# Editing a nanobody against a Streptomyces rhamnosidase-domain protein

The target was an alpha-L-rhamnosidase C-terminal domain-containing protein from Streptomyces, possibly just one domain of it: MRPGDAGYRPFTVRPDARTGVDWARTSIRTLRGRASVDWARSGDSLRLAVEVPVGAEAEVHVPAARRRDTTAPHWAEYVRSEPGHVVYRVPHGRWEFAAKAESG

The starting binder was this nanobody (VHH): EVQLVESGGGLVQPGGSLRLSCAASGYTVSIYPMGWYRQAPGKGREFVAAIFRSGGTNYADSVKGRFTISRDNSKNTVYLQMNSLRAEDTAVYYCAADSLYELYGFYWGQGTQVTVSS

Here is the predicted structure of the unmutated complex.
């Protein structure tokens, strides 16, 4: 099953940057291979790197209050804002997001 | 084999309009993102616009409000409507598609020249 097929749903990347650590690396097995997620916090800034395998797409939940607090790749589609996250969709590839955190 | 063929370029006066077309084969424009880049003489390629599977779009700040990307899924074709053209829009315009077989990279068309001059 691929993007565009009936019933396809992109996998979700939602880092929990409120765990008291300043960085994390994880990987996720998908139907098309392994995806990876790296995030790092420095001061009020968060960097989030996502690698999406060929044949997959991802919804990336960037921890931020508002869309304008994020920087997203040109090939990331803004989907929606939710409390605490701004949601983007990306195709396969390596994508880097940035966010500025409000205190809280 | 993916092929992207641009057309619609030409010479136009400032303030004029052109519509570029990109006919795709081996790549389904309704499923995978498509985009336009441009390259002025002596410069690198720069992003212009992208259209996503949903129909959503992104634009470079320099073209917002003047350019519109669209597609016709039945013709497997992507368009760039360019209005209010300026001299600084002069460039070779390339259709771009995300590679289906490699983690990084794009498929590119041959380019179509747009010249905005009095």
């Amino acid at each position: 099953m691929r993007p565009g097929d009936a019933g396809y749903r992109p996998f979700t990347v939602r880092p929990d940057a409120r765990t008291g650590v300043d960085w994390a690396r994880t990987s996720i097995r998908t139907l098309r291979g392994r995806a990876s997620v790296d995030w790092a916090r420095s001061g009020d800034s968060l960097r989030l790197a996502v690698e999406v395998p060929v044949g997959a797409e991802a919804e990336v939940h960037v921890p931020a209050a508002r869309r304008r607090d994020t920087t997203a790749p040109h090939w990331a589609e803004y989907v929606r804002s939710e409390p605490g996250h701004v949601v983007y969709r990306v195709p396969h590839g390596r994508w880097e997001f940035a966010a500025k955190a409000e205190s809280g | 084999e993916v092929q992207l063929v641009e057309s619609g370029g030409g010479l136009v006066q400032p303030g004029g309009s052109l519509r570029l077309s990109c006919a795709a084969s081996g790549y389904t424009v309704s499923i995978y993102p498509m985009g336009w880049y441009r390259q002025a003489p002596g410069k690198g390629r720069e992003f212009v616009a992208a259209i996503f599977r949903s129909g959503g779009t992104n634009y470079a700040d320099s073209v917002k409000g003047r350019f519109t990307i669209s597609r016709d899924n039945s013709k497997n074709t992507v368009y760039l409507q360019m209005n209010s053209l300026r001299a600084e829009d002069t460039a070779v315009y390339y259709c771009a598609a995300d590679s289906l077989y490699e983690l990084y990279g794009f498929y590119w068309g041959q380019g179509t020249q747009v010249t905005v001059s009095s």

The site combined a target loop carrying His74, Trp75 and Ala76, another carrying Pro91 and His92, and strand residues including Glu51, Glu57, Glu77 and Arg94. All structures and binding outcomes here came from a model, and none was measured. Numbering runs sequentially along each chain rather than by an antibody scheme, and residues belong to the nanobody unless labelled as the target's.

## The Trp75 and Arg94 regions of the target

The first mutant combined P33I and R53T. Pro33 in CDR1 had rested on target Trp75 and Pro91, while Arg53 in CDR2 had formed a salt bridge with target Glu57, close to the like charge of target Arg89. The mutant was a far poorer predicted binder than the start, and the model could not place it reliably. Losing the proline's compact fit, the arginine's reach, or both may have been responsible.

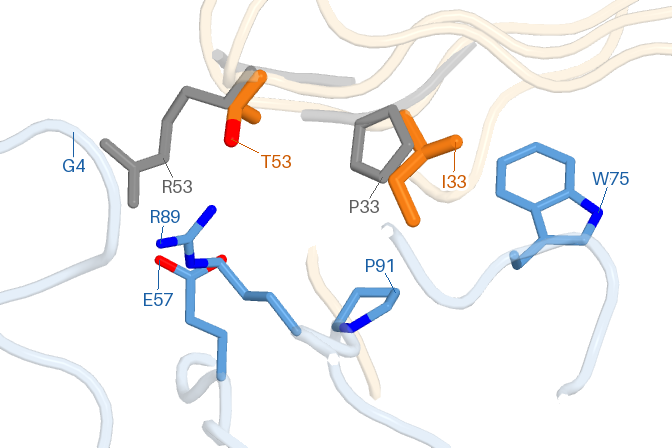
R53T and P33I overlaid on the earlier pose near target Glu57, Trp75 and Pro91, with old side chains gray, new ones orange and target residues blue. In every panel, a dashed line is a polar contact in that particular model; the text follows the consensus of the predictions, so the two can differ.

R53N and L103T replaced the same arginine and a CDR3 leucine that had packed against target Glu51 and Gly93. This pair came out behind in the prediction. Asn53 only grazed target Pro3 and Glu57, and Thr103 scarcely reached target Val54. Both side chains were smaller than before, and probably too short to maintain the old contacts.

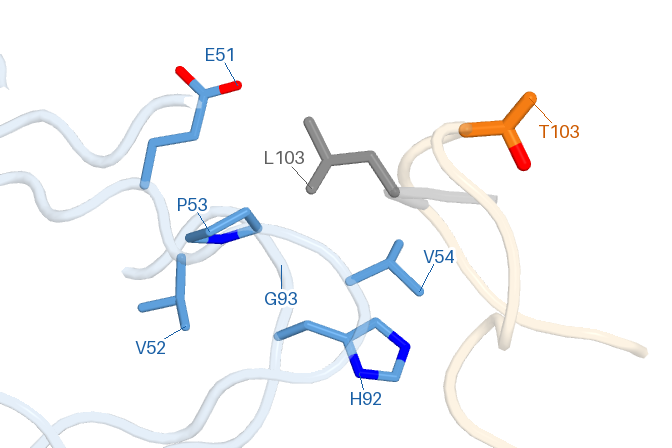
L103T beside target Glu51, Val54 and Gly93.

Next came P33A, L100P and Y104N. Pro33 had contacted target Trp75 and Pro91, Leu100 had brushed target Val54 and His92, and Tyr104 had lain against target Arg94. The calculation disfavored the combination. Asn104 added a hydrogen bond to the backbone of target Arg94, and Pro100 remained peripheral. However, Ala33 no longer reached target Pro91, and Asn58 lost its bond to the backbone of target Ala76. Those losses may have outweighed the gains.

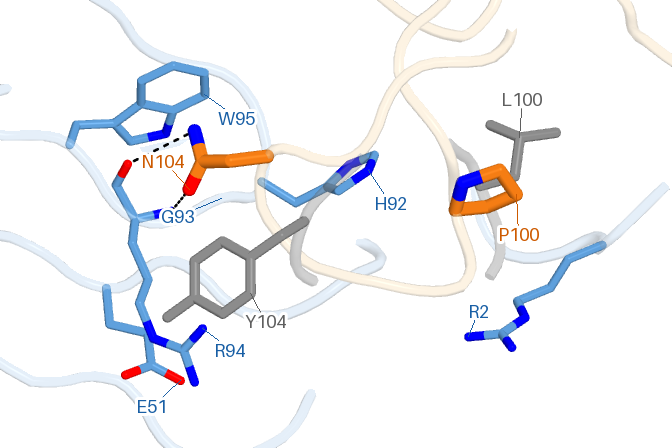
Y104N and L100P near target His92, Arg94 and Trp95.

Y101K and Y104R put positive charges in place of tyrosines that had skimmed target Val54 and packed on target Arg94, respectively. Predicted binding was essentially unchanged, so the start remained the current lead. Lys101 found no stable partner, and Arg104 still lay against target Arg94 despite the shared charge. Neither aromatic ring appeared essential.

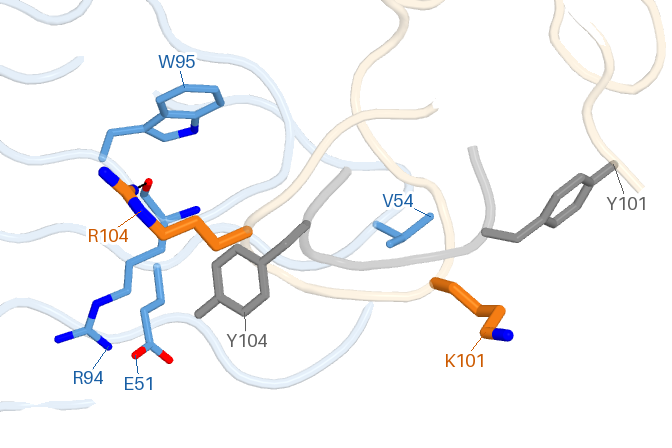
Y104R and Y101K near target Val54 and Arg94.

R53Y and N58W brought aromatics into CDR2, replacing the partner of target Glu57 and an asparagine that had hydrogen-bonded to the backbone of target His74 and Ala76. The mutant was predicted to bind much more weakly, and no dependable pose emerged. Tyrosine lacks arginine's charge, and tryptophan is much bulkier than asparagine, so either could have disrupted these polar contacts.

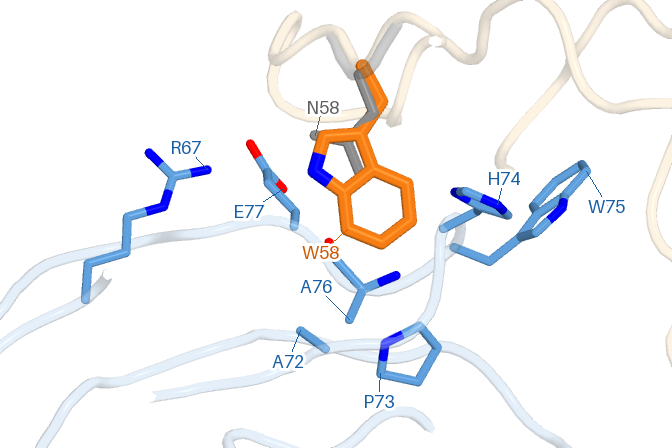
N58W superimposed on the earlier pose, near target His74, Ala76 and Glu77.

M34V and Y104S shortened a methionine that had hardly reached target Trp75 and the tyrosine lying on target Arg94. The mutant came out ahead in the prediction and became the current lead. Val34 stayed marginal, while Ser104 hydrogen-bonded to target Arg94. That bond may have helped, but Asn104 had also bonded to this residue in a losing mutant, and an effect of Val34 on the nanobody's own fold could not be excluded.

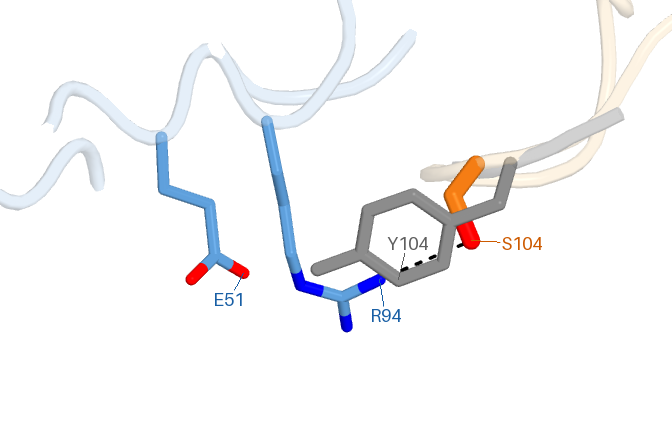
Y104S beside target Glu51 and Arg94.

## CDR2 and the target's Glu57 and Glu77

V34I, R53F and S104N altered the marginal contact with target Trp75, the salt bridge to target Glu57 and the hydrogen bond to target Arg94. This mutant fell far behind the current lead in the prediction. Its placement was too uncertain to read contacts from, although removing Arg53 was a plausible cause, as in earlier mutants.

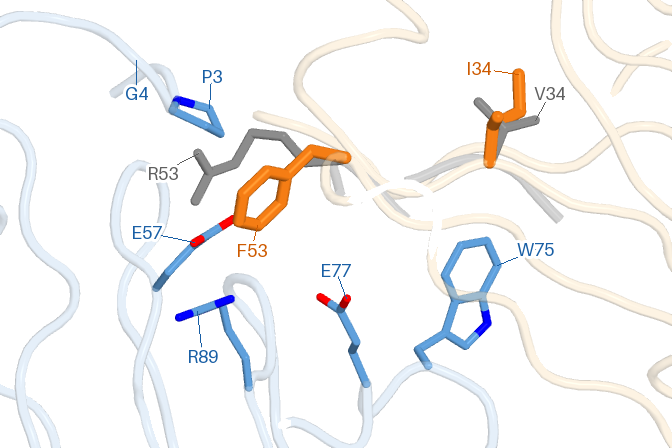
R53F and V34I near target Glu57, Trp75 and Arg89.

P33W, R53H and E102I changed the proline on target Trp75 and Pro91, the arginine paired with target Glu57, and a glutamate at the fringe of target Val54 and His92. The calculation strongly disfavored them and settled on no trustworthy arrangement. Tryptophan may have been too large for the proline's space, and histidine is shorter than arginine and usually neutral.

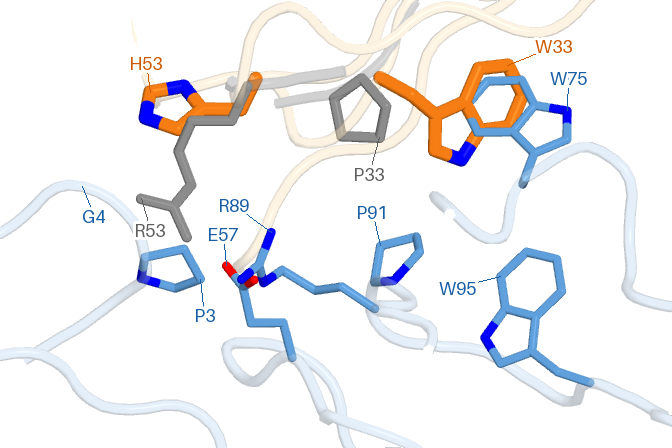
P33W and R53H mapped onto the earlier pose, near target Glu57, Trp75 and Pro91.

G56K, N58W and F106Y enlarged a glycine just touching target Glu77, the asparagine bonded to the backbone of target His74 and Ala76, and a phenylalanine packed on target Trp75. The result was a much poorer predicted binder, without a reliable pose. Both mutants containing N58W had now fared badly, which suggested that Asn58 mattered without isolating it.

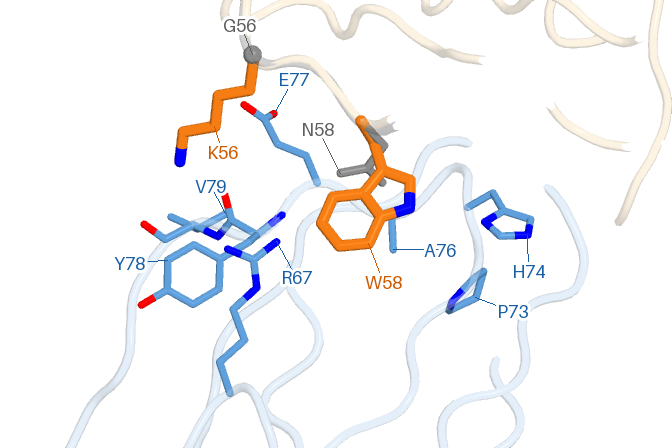
N58W and G56K overlaid on the earlier pose, near target His74, Ala76 and Glu77.

I31V, S54H and D98Q touched all three CDRs. Ile31 had packed on target Pro3, Ser54 had hydrogen-bonded to target Glu77, and Asp98 had rested on target His92. Predicted to bind more tightly, this mutant took over as the current lead. Gln98 lay against target Trp75, Pro91 and His92 and bonded to the last one's backbone. His54 bonded to target Glu57 and packed on target Arg89, the Gly56 backbone picked up target Glu77, and Val31 merely brushed target Ala6. The longer, neutral glutamine probably suited the ring-lined patch, though His54 could equally have contributed.

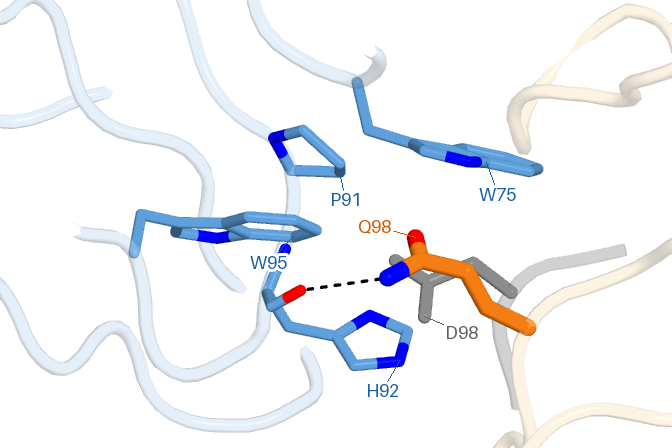
D98Q among target Trp75, Pro91, His92 and Trp95.

R53Q, G56Y and L103F followed. In the current lead, Arg53 lay against target Tyr8, Gly56 bonded to target Glu77 through its backbone, and Leu103 packed on target Glu51, Pro53, Gly93 and Arg94. The mutant was predicted to bind far more weakly and could not be positioned with confidence. Crowding by either new ring, or the loss of Arg53, might explain this.

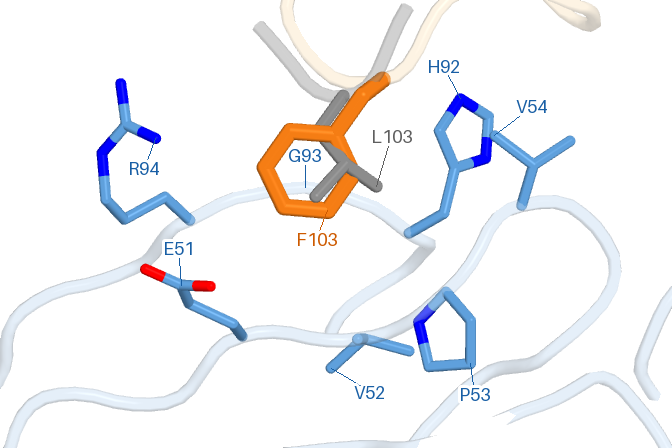
L103F near target Glu51, Pro53, Gly93 and Arg94.

Y32I, P33S and R53S replaced the tyrosine and arginine resting on target Tyr8, along with the proline on target Trp75 and Pro91. They came out far behind in the prediction. Ile32 made no lasting contact, Ser33 kept only target Trp75, and Gly56 lost its bond to target Glu77. Ser53 did hydrogen-bond to target Glu57, but that apparently could not make up for the lost packing.

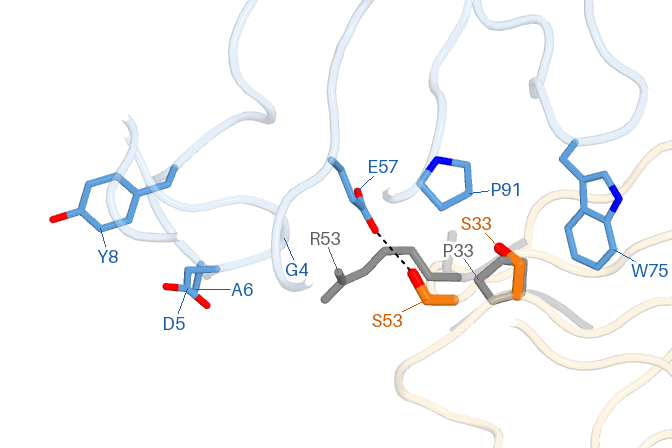
R53S and P33S near target Tyr8, Glu57, Trp75 and Pro91.

G56H and A96Y added rings at the glycine bonded to target Glu77 and at an alanine barely within reach of target Trp75. The pair was heavily disfavored by the calculation. His56 bonded to and packed on target Glu77, and Tyr96 reached target Trp75. Yet His54 lost target Glu57 and Gln98 lost target Trp75, so the added bulk may have displaced more useful contacts.

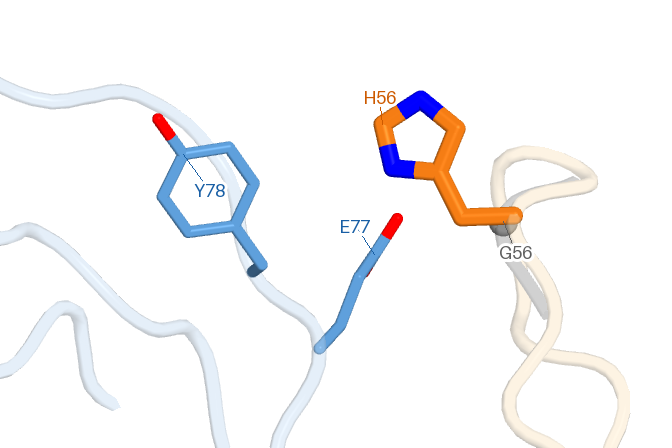
G56H beside target Glu77 and Tyr78.

## CDR3 along target residues 92 to 95

Q98P and L103P replaced the glutamine against target Trp75, Pro91 and His92, and the leucine spanning target Glu51, Pro53, Gly93 and Arg94. The mutant was a better predicted binder and became the current lead. Pro98 packed on target Trp75, His92 and Trp95, with a backbone hydrogen bond to target His92. Pro103 rested on target Glu51 and formed a backbone-to-backbone bond with target Arg94. Tyr32 and Ala50 gained packing, while Gly56 and Ser104 lost their hydrogen bonds. Proline restricts the backbone and packs well against aromatic rings, so the pair may have held CDR3 in a complementary shape.

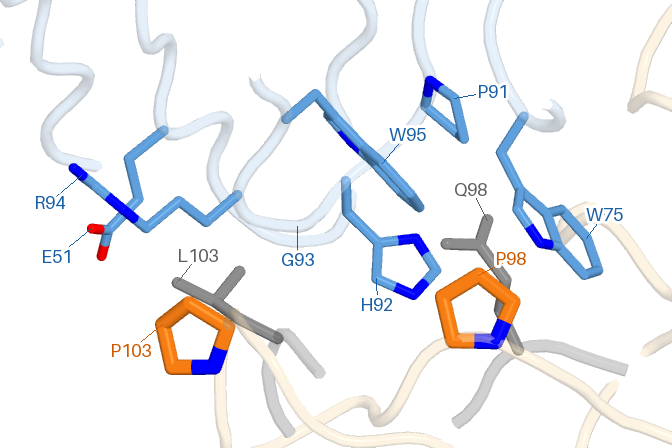
L103P and Q98P near target Glu51, Trp75, His92, Arg94 and Trp95.

P98D and P103L restored the starting residues, removing the prolines that lay against target Trp75, His92 and Trp95 and against target Glu51 and Arg94. The calculation put this mutant far behind. Asp98 touched only target His92, and Leu103 packed without the backbone bond to target Arg94. Tyr32, Ala50 and Asn58 also lost contacts. This supported the prolines as a pair but did not separate their contributions.

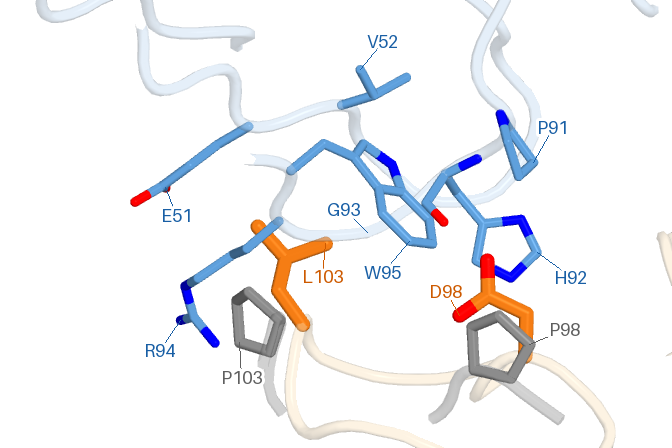
P103L and P98D near target Glu51, His92, Arg94 and Trp95.

V31I and Y101R changed residues with no persistent target contact in the current lead. The mutant came out level in the prediction and was not carried forward. Neither new side chain engaged the target steadily, which probably explained the indifference.

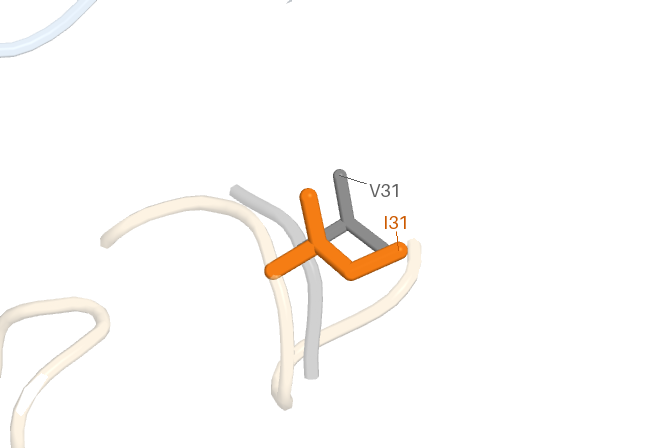
V31I, with no target residue near enough to be drawn.

## The whole interface

The best design carried I31V, M34V, S54H, D98P, L103P and Y104S relative to the start: EVQLVESGGGLVQPGGSLRLSCAASGYTVSVYPVGWYRQAPGKGREFVAAIFRHGGTNYADSVKGRFTISRDNSKNTVYLQMNSLRAEDTAVYYCAAPSLYEPSGFYWGQGTQVTVSS

It was a far better predicted binder than the starting nanobody, and its interface was modelled with confidence.

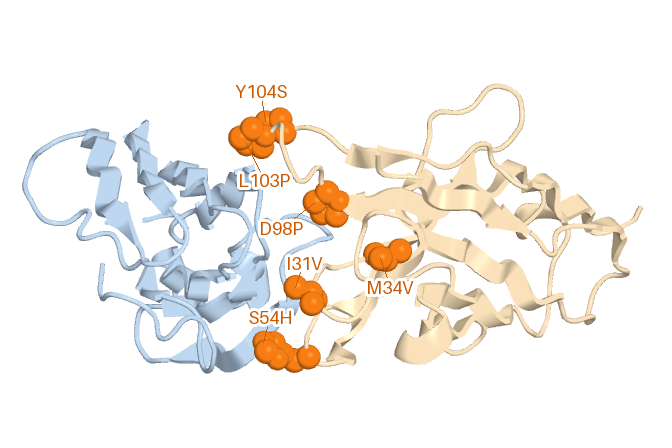
The final complex, with the target pale blue, the nanobody pale orange and side chains that differ from the start as orange spheres.

The predictions favored surrounding target Trp75 with rings and small nonpolar groups: Pro33, Tyr37, Ala50, Phe52, Pro98 and Phe106, with Tyr37 adding a hydrogen bond. Phe47 covered target His74, while Tyr32 and Leu100 packed on target Val54 and His92. In CDR3, the calculation preferred compact prolines at 98 and 103, with backbone bonds from 98 and 99 to target His92 and from 103 to target Arg94. In CDR2, it favored polar partners, with His54 for target Glu57 and Asn58 for the target backbone at His74 and Ala76. Positions 31 and 101 appeared tolerant.

The changes to avoid, according to the predictions, were replacing Pro33 or Arg53 and adding bulk at 56 or 58. Every such mutant came out behind, although each carried other edits too, and the final contacts did not explain the preference for Arg53.